# A nanobody against a Streptomyces SH3 domain-containing protein

A tryptophan near the C-terminus of this Streptomyces SH3 domain-containing protein lies on a loop, in a site it shares with other aromatic residues and an aspartate. What does such a surface ask of a nanobody?

The target: MGMRQMKRKAGAVLVATALLTGVSGFAAASSAQAAEAATCWGTNVTNNSSLETTMKGTYNLKVGVGTVCGNVRSVSTGSTFYVWCGAINPDSGVLWFLGRVKGDPTSKIGYMSSDNLNYVSGTWSYC

The starting nanobody: QVQLQESGGGLVQAGESLRLSCAASGGTSSIKVMGWFRQAPGKEREFVASIFWKGGNTYAMDFVKGRFTISRDNSKNTLYLQMNSLKPEDTAVYYCAASESLSMSSKTEKYDYWGQGTQVTVSS

Here is the predicted structure of the unmutated complex.
Amino acid sequence: MGMRQMKRKAGAVLVATALLTGVSGFAAASSAQAAEAATCWGTNVTNNSSLETTMKGTYNLKVGVGTVCGNVRSVSTGSTFYVWCGAINPDSGVLWFLGRVKGDPTSKIGYMSSDNLNYVSGTWSYC
Amino acid sequence: QVQLQESGGGLVQAGESLRLSCAASGGTSSIKVMGWFRQAPGKEREFVASIFWKGGNTYAMDFVKGRFTISRDNSKNTLYLQMNSLKPEDTAVYYCAASESLSMSSKTEKYDYWGQGTQVTVSS
């Protein structure tokens, strides 16, 4: 059971369907057809991991599992990100981590794509 | 450079089992994720399963759950795919793949290294 609890979050991006546009790259690139409109996925919140990472670049910490999700804050290159748990986005197949940034005085948690992270140490478990 | 070599493919009857192996060599300390893909004739390469190398966490497609098991042996740097209850529709070239990223993605472009493939043929 890859994800203990995978729920659609409010605020999923909805796009109008452009019917009968043919099979051109525009039909595929038209966000209007994404009847599979990108969904901001959520998880239960748990801290069951020891994974430590650093940021490959400057990226936004997200409120959910997916690039379509809203931003919590920008996180700078080289920042340490402590992973609490992981979840695979069911639309993209990309692994995301729920966690927190070292030294953040707000102590806010959020989601970061594993593509944005360098491995430092430890292991992770599913949320 | 990381090199991947699959083995264990062959011709089997429907309902039988087969175990694929993928030996990794070269600079394997950089590998974070390994996985299996397959490509049937006339179809695009399809994700089967992946494993987080250090921790052993797995991700697998629904069509193989209950029948295929991904695993690894750290001491041999070898990835396995145990395939049980094989069906003719499992006929494909099976590819081993490895990634230096933490992503356990179903997308081929996320994998940095690929084997040459091993043919699995399931006759009815």

Nothing here is measured; every structure and every effect on binding is a model's prediction. Numbering is sequential along each chain, rather than by an antibody scheme. Each variant mutates the nanobody and is compared with the parent, the best design so far.

## K32G/K110G

Does K32G/K110G weaken or strengthen the grip? It greatly weakens the predicted grip, and no reliable pose emerges. In the parent, CDR1's Lys32 rests against target Tyr119, and CDR3's Lys110 forms a salt bridge with target Asp115. Glycine can do neither, and may also loosen the loops.

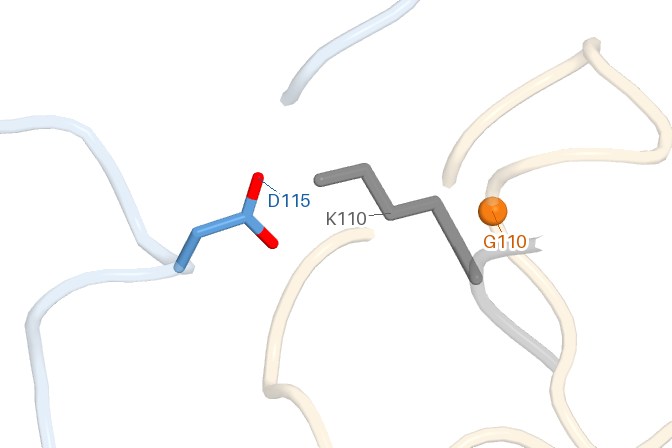
K110G beside target Asp115, with the old side chain gray, the new one orange and target residues blue. The close-ups each come from a single predicted structure, whose polar contacts are dashed; a bond that most other predictions lack is treated as absent in the text.

## F52Y/S103T

Would F52Y/S103T help or hurt? It hurts predicted binding badly. In CDR2, Tyr52 keeps phenylalanine's packing on target Thr123 and Trp124 and hydrogen-bonds to the target's Gly122 backbone. Thr103 bonds to target Ser114 and Asp115, where serine's backbone bonded to Ser114. Binder Met104 gains a backbone bond with target Leu95. These additions leave the loss unexplained.

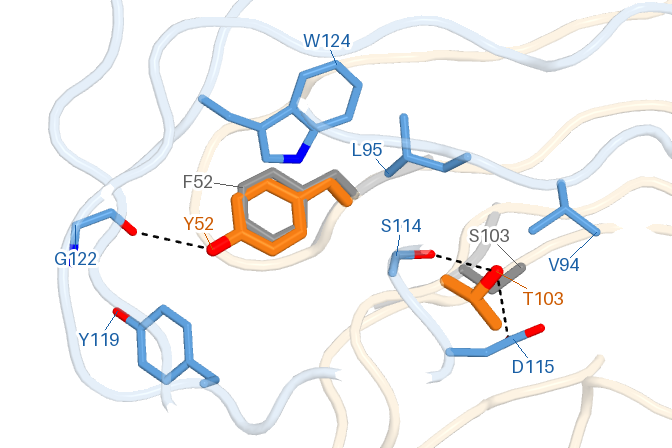
F52Y/S103T among target Ser114, Asp115, Gly122 and Trp124.

## L102V

What does L102V do to affinity? Computed affinity falls sharply. CDR3's Leu102 lies against target Phe97 and Tyr119, while valine keeps only Tyr119, though binder Ser103 now touches target Asp115. The shorter side chain probably cannot fill this hydrophobic patch.

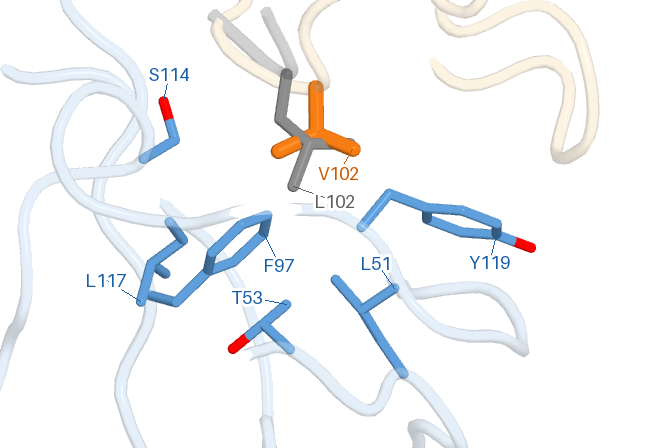
L102V near target Phe97 and Tyr119.

## S101T/L102F

Gain, loss or no change from S101T/L102F? A predicted loss. Ser101 grazes target Lys56 and Asp115, whereas threonine makes no lasting contact. Phe102 adds target Leu51 to leucine's partners, so touching more of the target evidently does not guarantee a better fit.

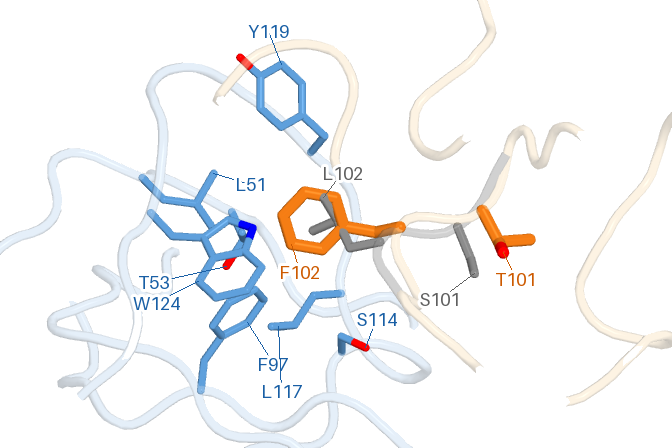
S101T/L102F near target Leu51, Phe97 and Tyr119.

## K54Q/Y59T

Is K54Q/Y59T expected to increase affinity? No, a decrease is expected. In CDR2, Lys54 hydrogen-bonds to target Tyr119 and leans on Thr123; glutamine merely packs against Tyr119. Tyr59 covers target Ile88, but the small threonine only brushes Ile88 and Tyr126. Binder Leu102 also leaves target Phe97. Either mutation could be responsible.

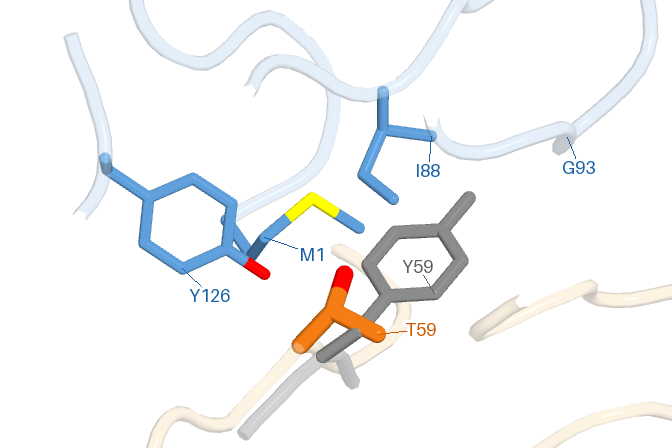
Y59T near target Ile88 and Tyr126.

## K54W/Y59F

Does K54W/Y59F improve, impair or maintain binding? It is predicted to impair it severely. Phe59 preserves the packing on target Ile88, but Trp54 replaces lysine's contacts with nothing steady, and binder Leu102 again leaves target Phe97. The bulky tryptophan is the likelier culprit, though it is not tested alone.

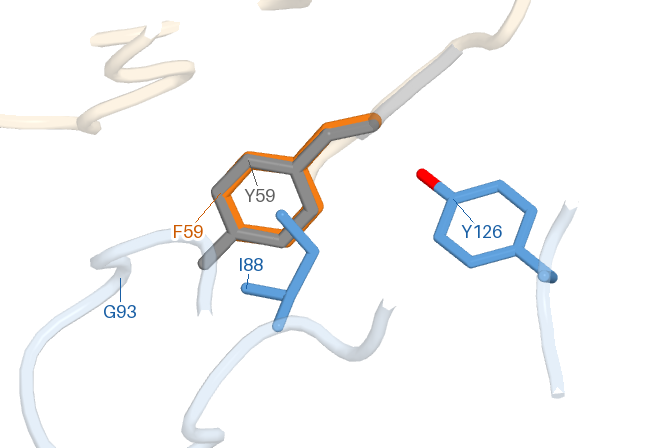
Y59F beside target Ile88, with the old binder laid onto the new pose.

## L102E/M104Y

Will L102E/M104Y tighten or loosen the hold? The modelled hold is far looser, with no trustworthy pose. The parent's Leu102 sits on target Phe97 and Tyr119, and its Met104 on target Leu95 and Trp124. A charge plausibly suits the first greasy patch poorly, and a rigid ring may crowd the second.

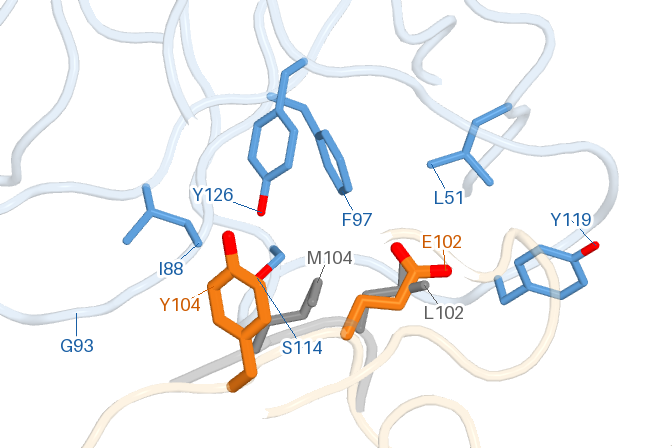
L102E/M104Y laid onto the parent's pose, near target Ile88, Phe97 and Tyr119.

## S101N

Would S101N help or hurt? Neither, really, by the prediction. Asparagine turns serine's glancing contacts into a hydrogen bond with target Lys56, perhaps gaining little over the bonds both groups could make with water. The parent stays.

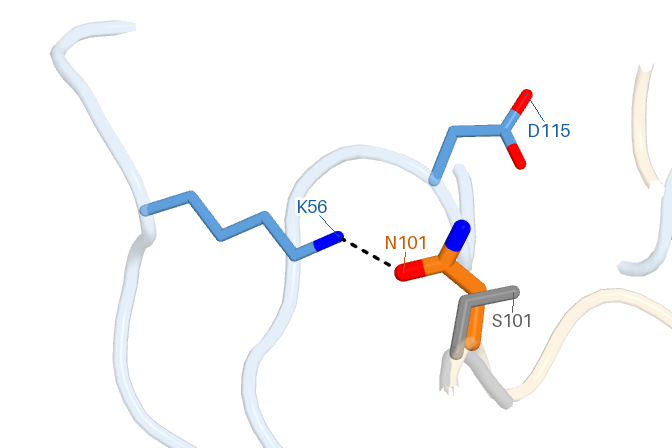
S101N near target Lys56 and Asp115.

## N57T/K110S

How does N57T/K110S affect affinity? Predicted affinity increases. In CDR2, Thr57 keeps asparagine's packing on target Trp124 and its hydrogen bond to that residue's backbone, and adds packing on Tyr126. Ser110 gives up the salt bridge to target Asp115, and binder Leu102 loses target Phe97. Threonine's methyl group may suit these rings, but the pair shares the credit. This variant becomes the parent.

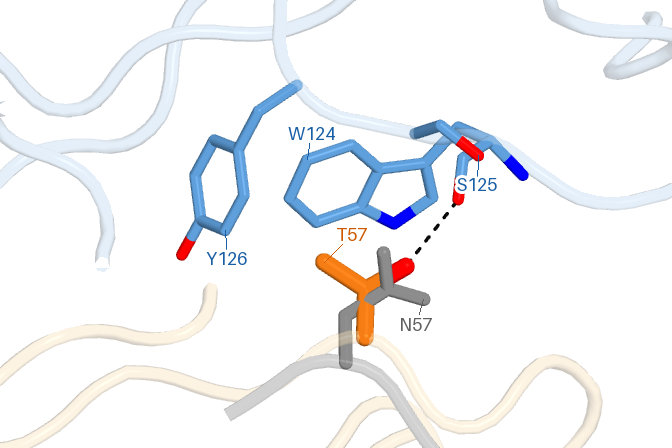
N57T beside target Trp124, Ser125 and Tyr126.

## K54P

Gain, loss or no change from K54P? A computed gain. In this parent Lys54 simply packs on target Tyr119, as proline does, and binder Leu102 now reaches target Leu117. The position may prefer a modest nonpolar side chain to a charged one. Pro54 is carried forward.

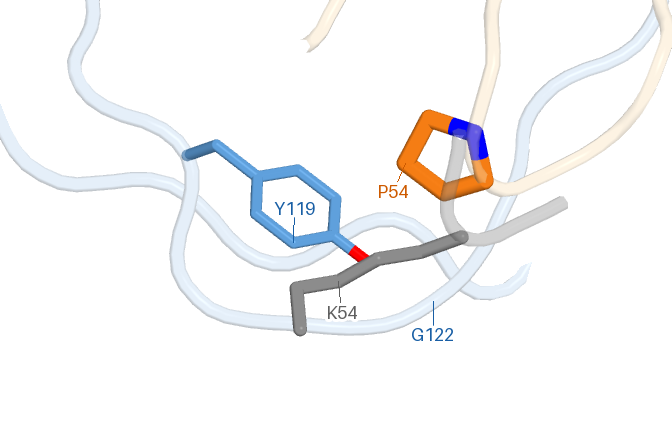
K54P near target Tyr119 and Gly122.

## F52Y

Should we expect F52Y alone to raise affinity? No, a decrease is expected. Phe52 now touches target Tyr119, Thr123 and Trp124. Tyrosine bonds to the target's Gly122 backbone again but loses Tyr119, while binder Leu102 gains target Leu51. Accommodating the hydroxyl may cost more than its bond repays.

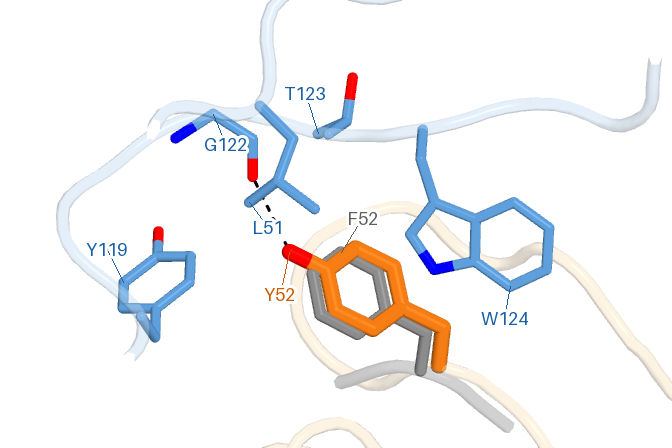
F52Y among target Tyr119, Gly122, Thr123 and Trp124.

## G55F

Is G55F likely to improve, impair or maintain binding? The model has it strongly impaired. CDR2's Gly55 scarcely meets target Thr123, while phenylalanine packs on Gly122 and Thr123. Binder Ser106 and Lys107 gain contacts with target Gly93 and Ser92, respectively, but binder Phe52 loses target Thr123 and Pro54 loses target Tyr119. The added ring seems to displace its neighbours.

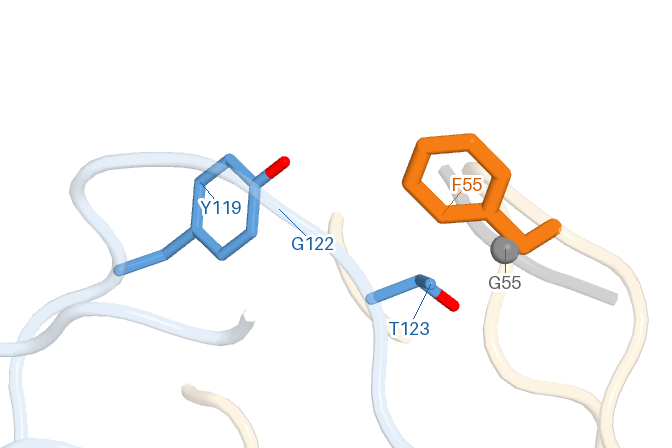
G55F near target Gly122 and Thr123.

## P54L

Does P54L weaken or strengthen the grip? Neither; the predicted grip is essentially unchanged. Leucine rests on target Tyr119 as proline does, suggesting that proline's rigidity is not essential. The parent keeps Pro54.

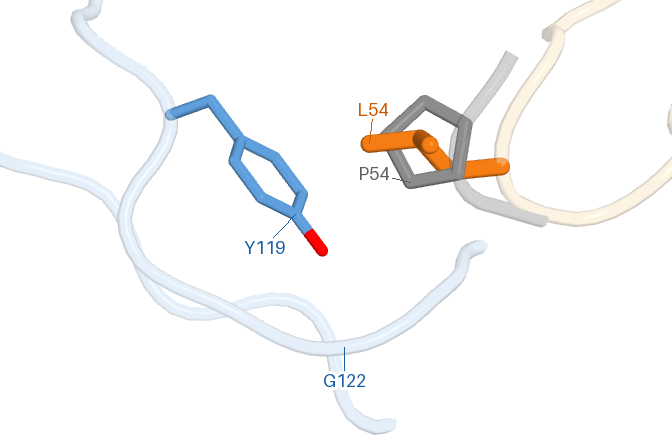
P54L near target Tyr119 and Gly122.

## K32D/T57D

Would K32D/T57D help or hurt the interaction? It is predicted to hurt greatly, and the pose becomes uncertain. The parent's Lys32 packs on target Tyr119, and its Thr57 on target Trp124 and Tyr126. Short, charged aspartates are probably poor partners for these rings.

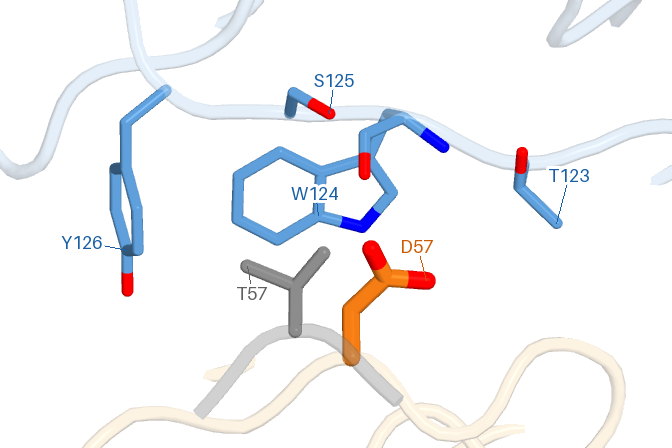
T57D near target Trp124 and Tyr126.

## L102F

What is the effect of L102F alone? Modelled affinity decreases. Leucine here contacts target Leu117 and Tyr119; phenylalanine adds Leu51, Thr53 and Phe97. The contacts do not explain the decline, although with the valine result it suggests that leucine's size and shape matter.

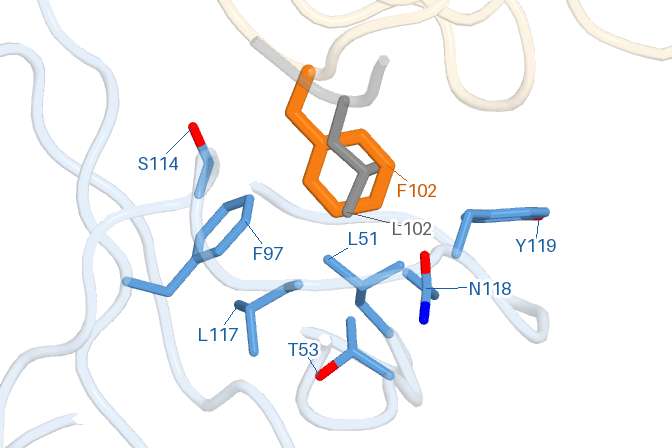
L102F among target Leu51, Thr53, Phe97, Leu117 and Tyr119.

## T57W/L102Y

Gain, loss or no change from T57W/L102Y? A large predicted loss, without a dependable pose. Big aromatics replace Thr57, which bonds to the target's Trp124 backbone, and Leu102, which nestles against target Leu117 and Tyr119. Crowding at either place is plausible.

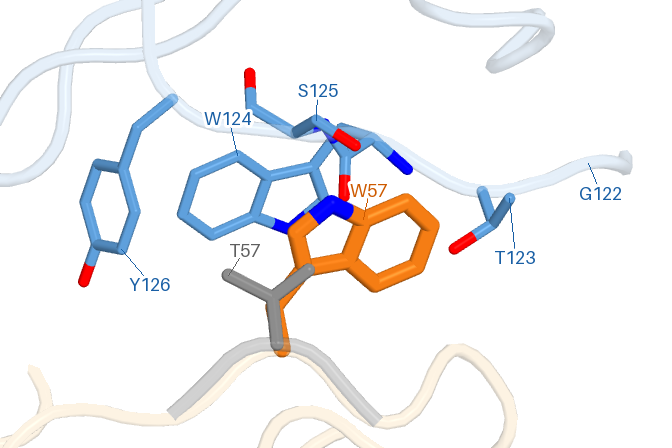
T57W laid onto the parent's pose, near target Trp124 and Tyr126.

## F52I

Is F52I expected to increase affinity? No, a steep decrease is expected, and the model cannot place the binder with confidence. Isoleucine is hydrophobic too, but presumably cannot span target Tyr119, Thr123 and Trp124 as the flat phenyl ring does.

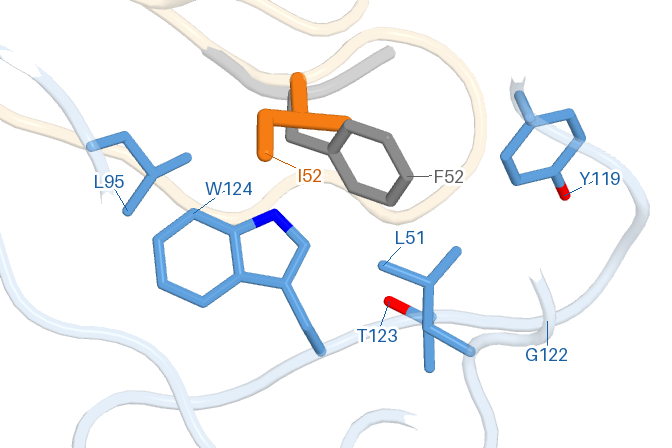
F52I laid onto the parent's pose, near target Tyr119, Thr123 and Trp124.

## K32L/S110K

Does K32L/S110K improve, impair or maintain binding? It improves predicted binding. Leu32 takes over lysine's packing on target Tyr119 without the charge, and Lys110 restores the salt bridge to target Asp115 that serine lacks. Binder Leu102 gains target Leu51, while Pro54 leaves target Tyr119. Either mutation may contribute, and both are kept.

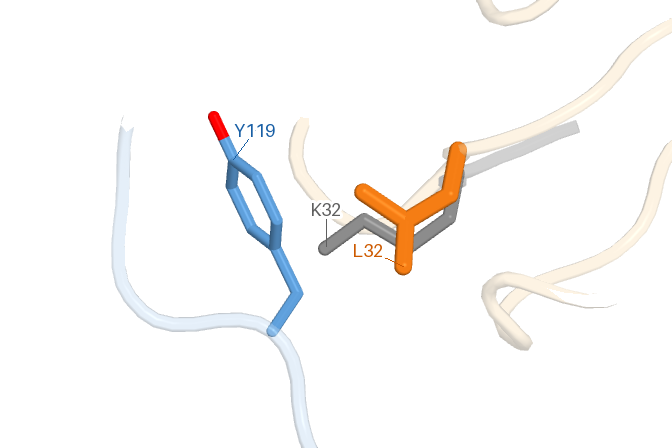
K32L beside target Tyr119.

## What does this target want?

The best design overall carries K32L/K54P/N57T, with Lys110 back in place. It has a confidently modelled interface and is predicted to bind far better than the start.

Its sequence: QVQLQESGGGLVQAGESLRLSCAASGGTSSILVMGWFRQAPGKEREFVASIFWPGGTTYAMDFVKGRFTISRDNSKNTLYLQMNSLKPEDTAVYYCAASESLSMSSKTEKYDYWGQGTQVTVSS

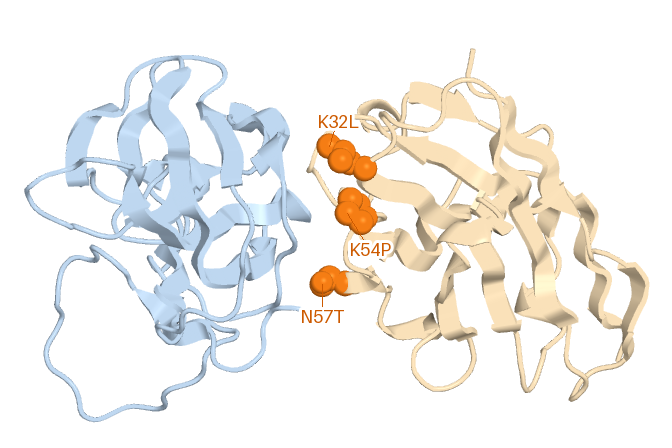
The final complex, with the target pale blue, the binder pale orange and side chains that differ from the start as orange spheres.

The predictions favor closely fitted, mostly nonpolar side chains around the target's Tyr119 and Trp124. The binder's Phe52 spans both, and fares better than tyrosine or isoleucine. Its Leu102 meets target Leu51, Leu117 and Tyr119, and fares better than valine or phenylalanine. Position 54 does well with proline or leucine, and position 55 prefers glycine to a bulky ring.

Other choices rest on paired mutations and are less certain: Leu32 on target Tyr119, Met104 on target Leu95 and Trp124, and Tyr59 over target Ile88. Polar anchors come from the binder's compact Thr57 bonding to the target's Trp124 backbone, its unaltered Thr58 backbone bonding to target Tyr126, and its Lys110 pairing with target Asp115, although one improved variant does without that salt bridge.

The predictions argue against acidic residues facing the target's rings, against large aromatics added at binder positions 54, 55, 57 or 102, and against counting an extra hydrogen bond or wider contact as a gain in itself.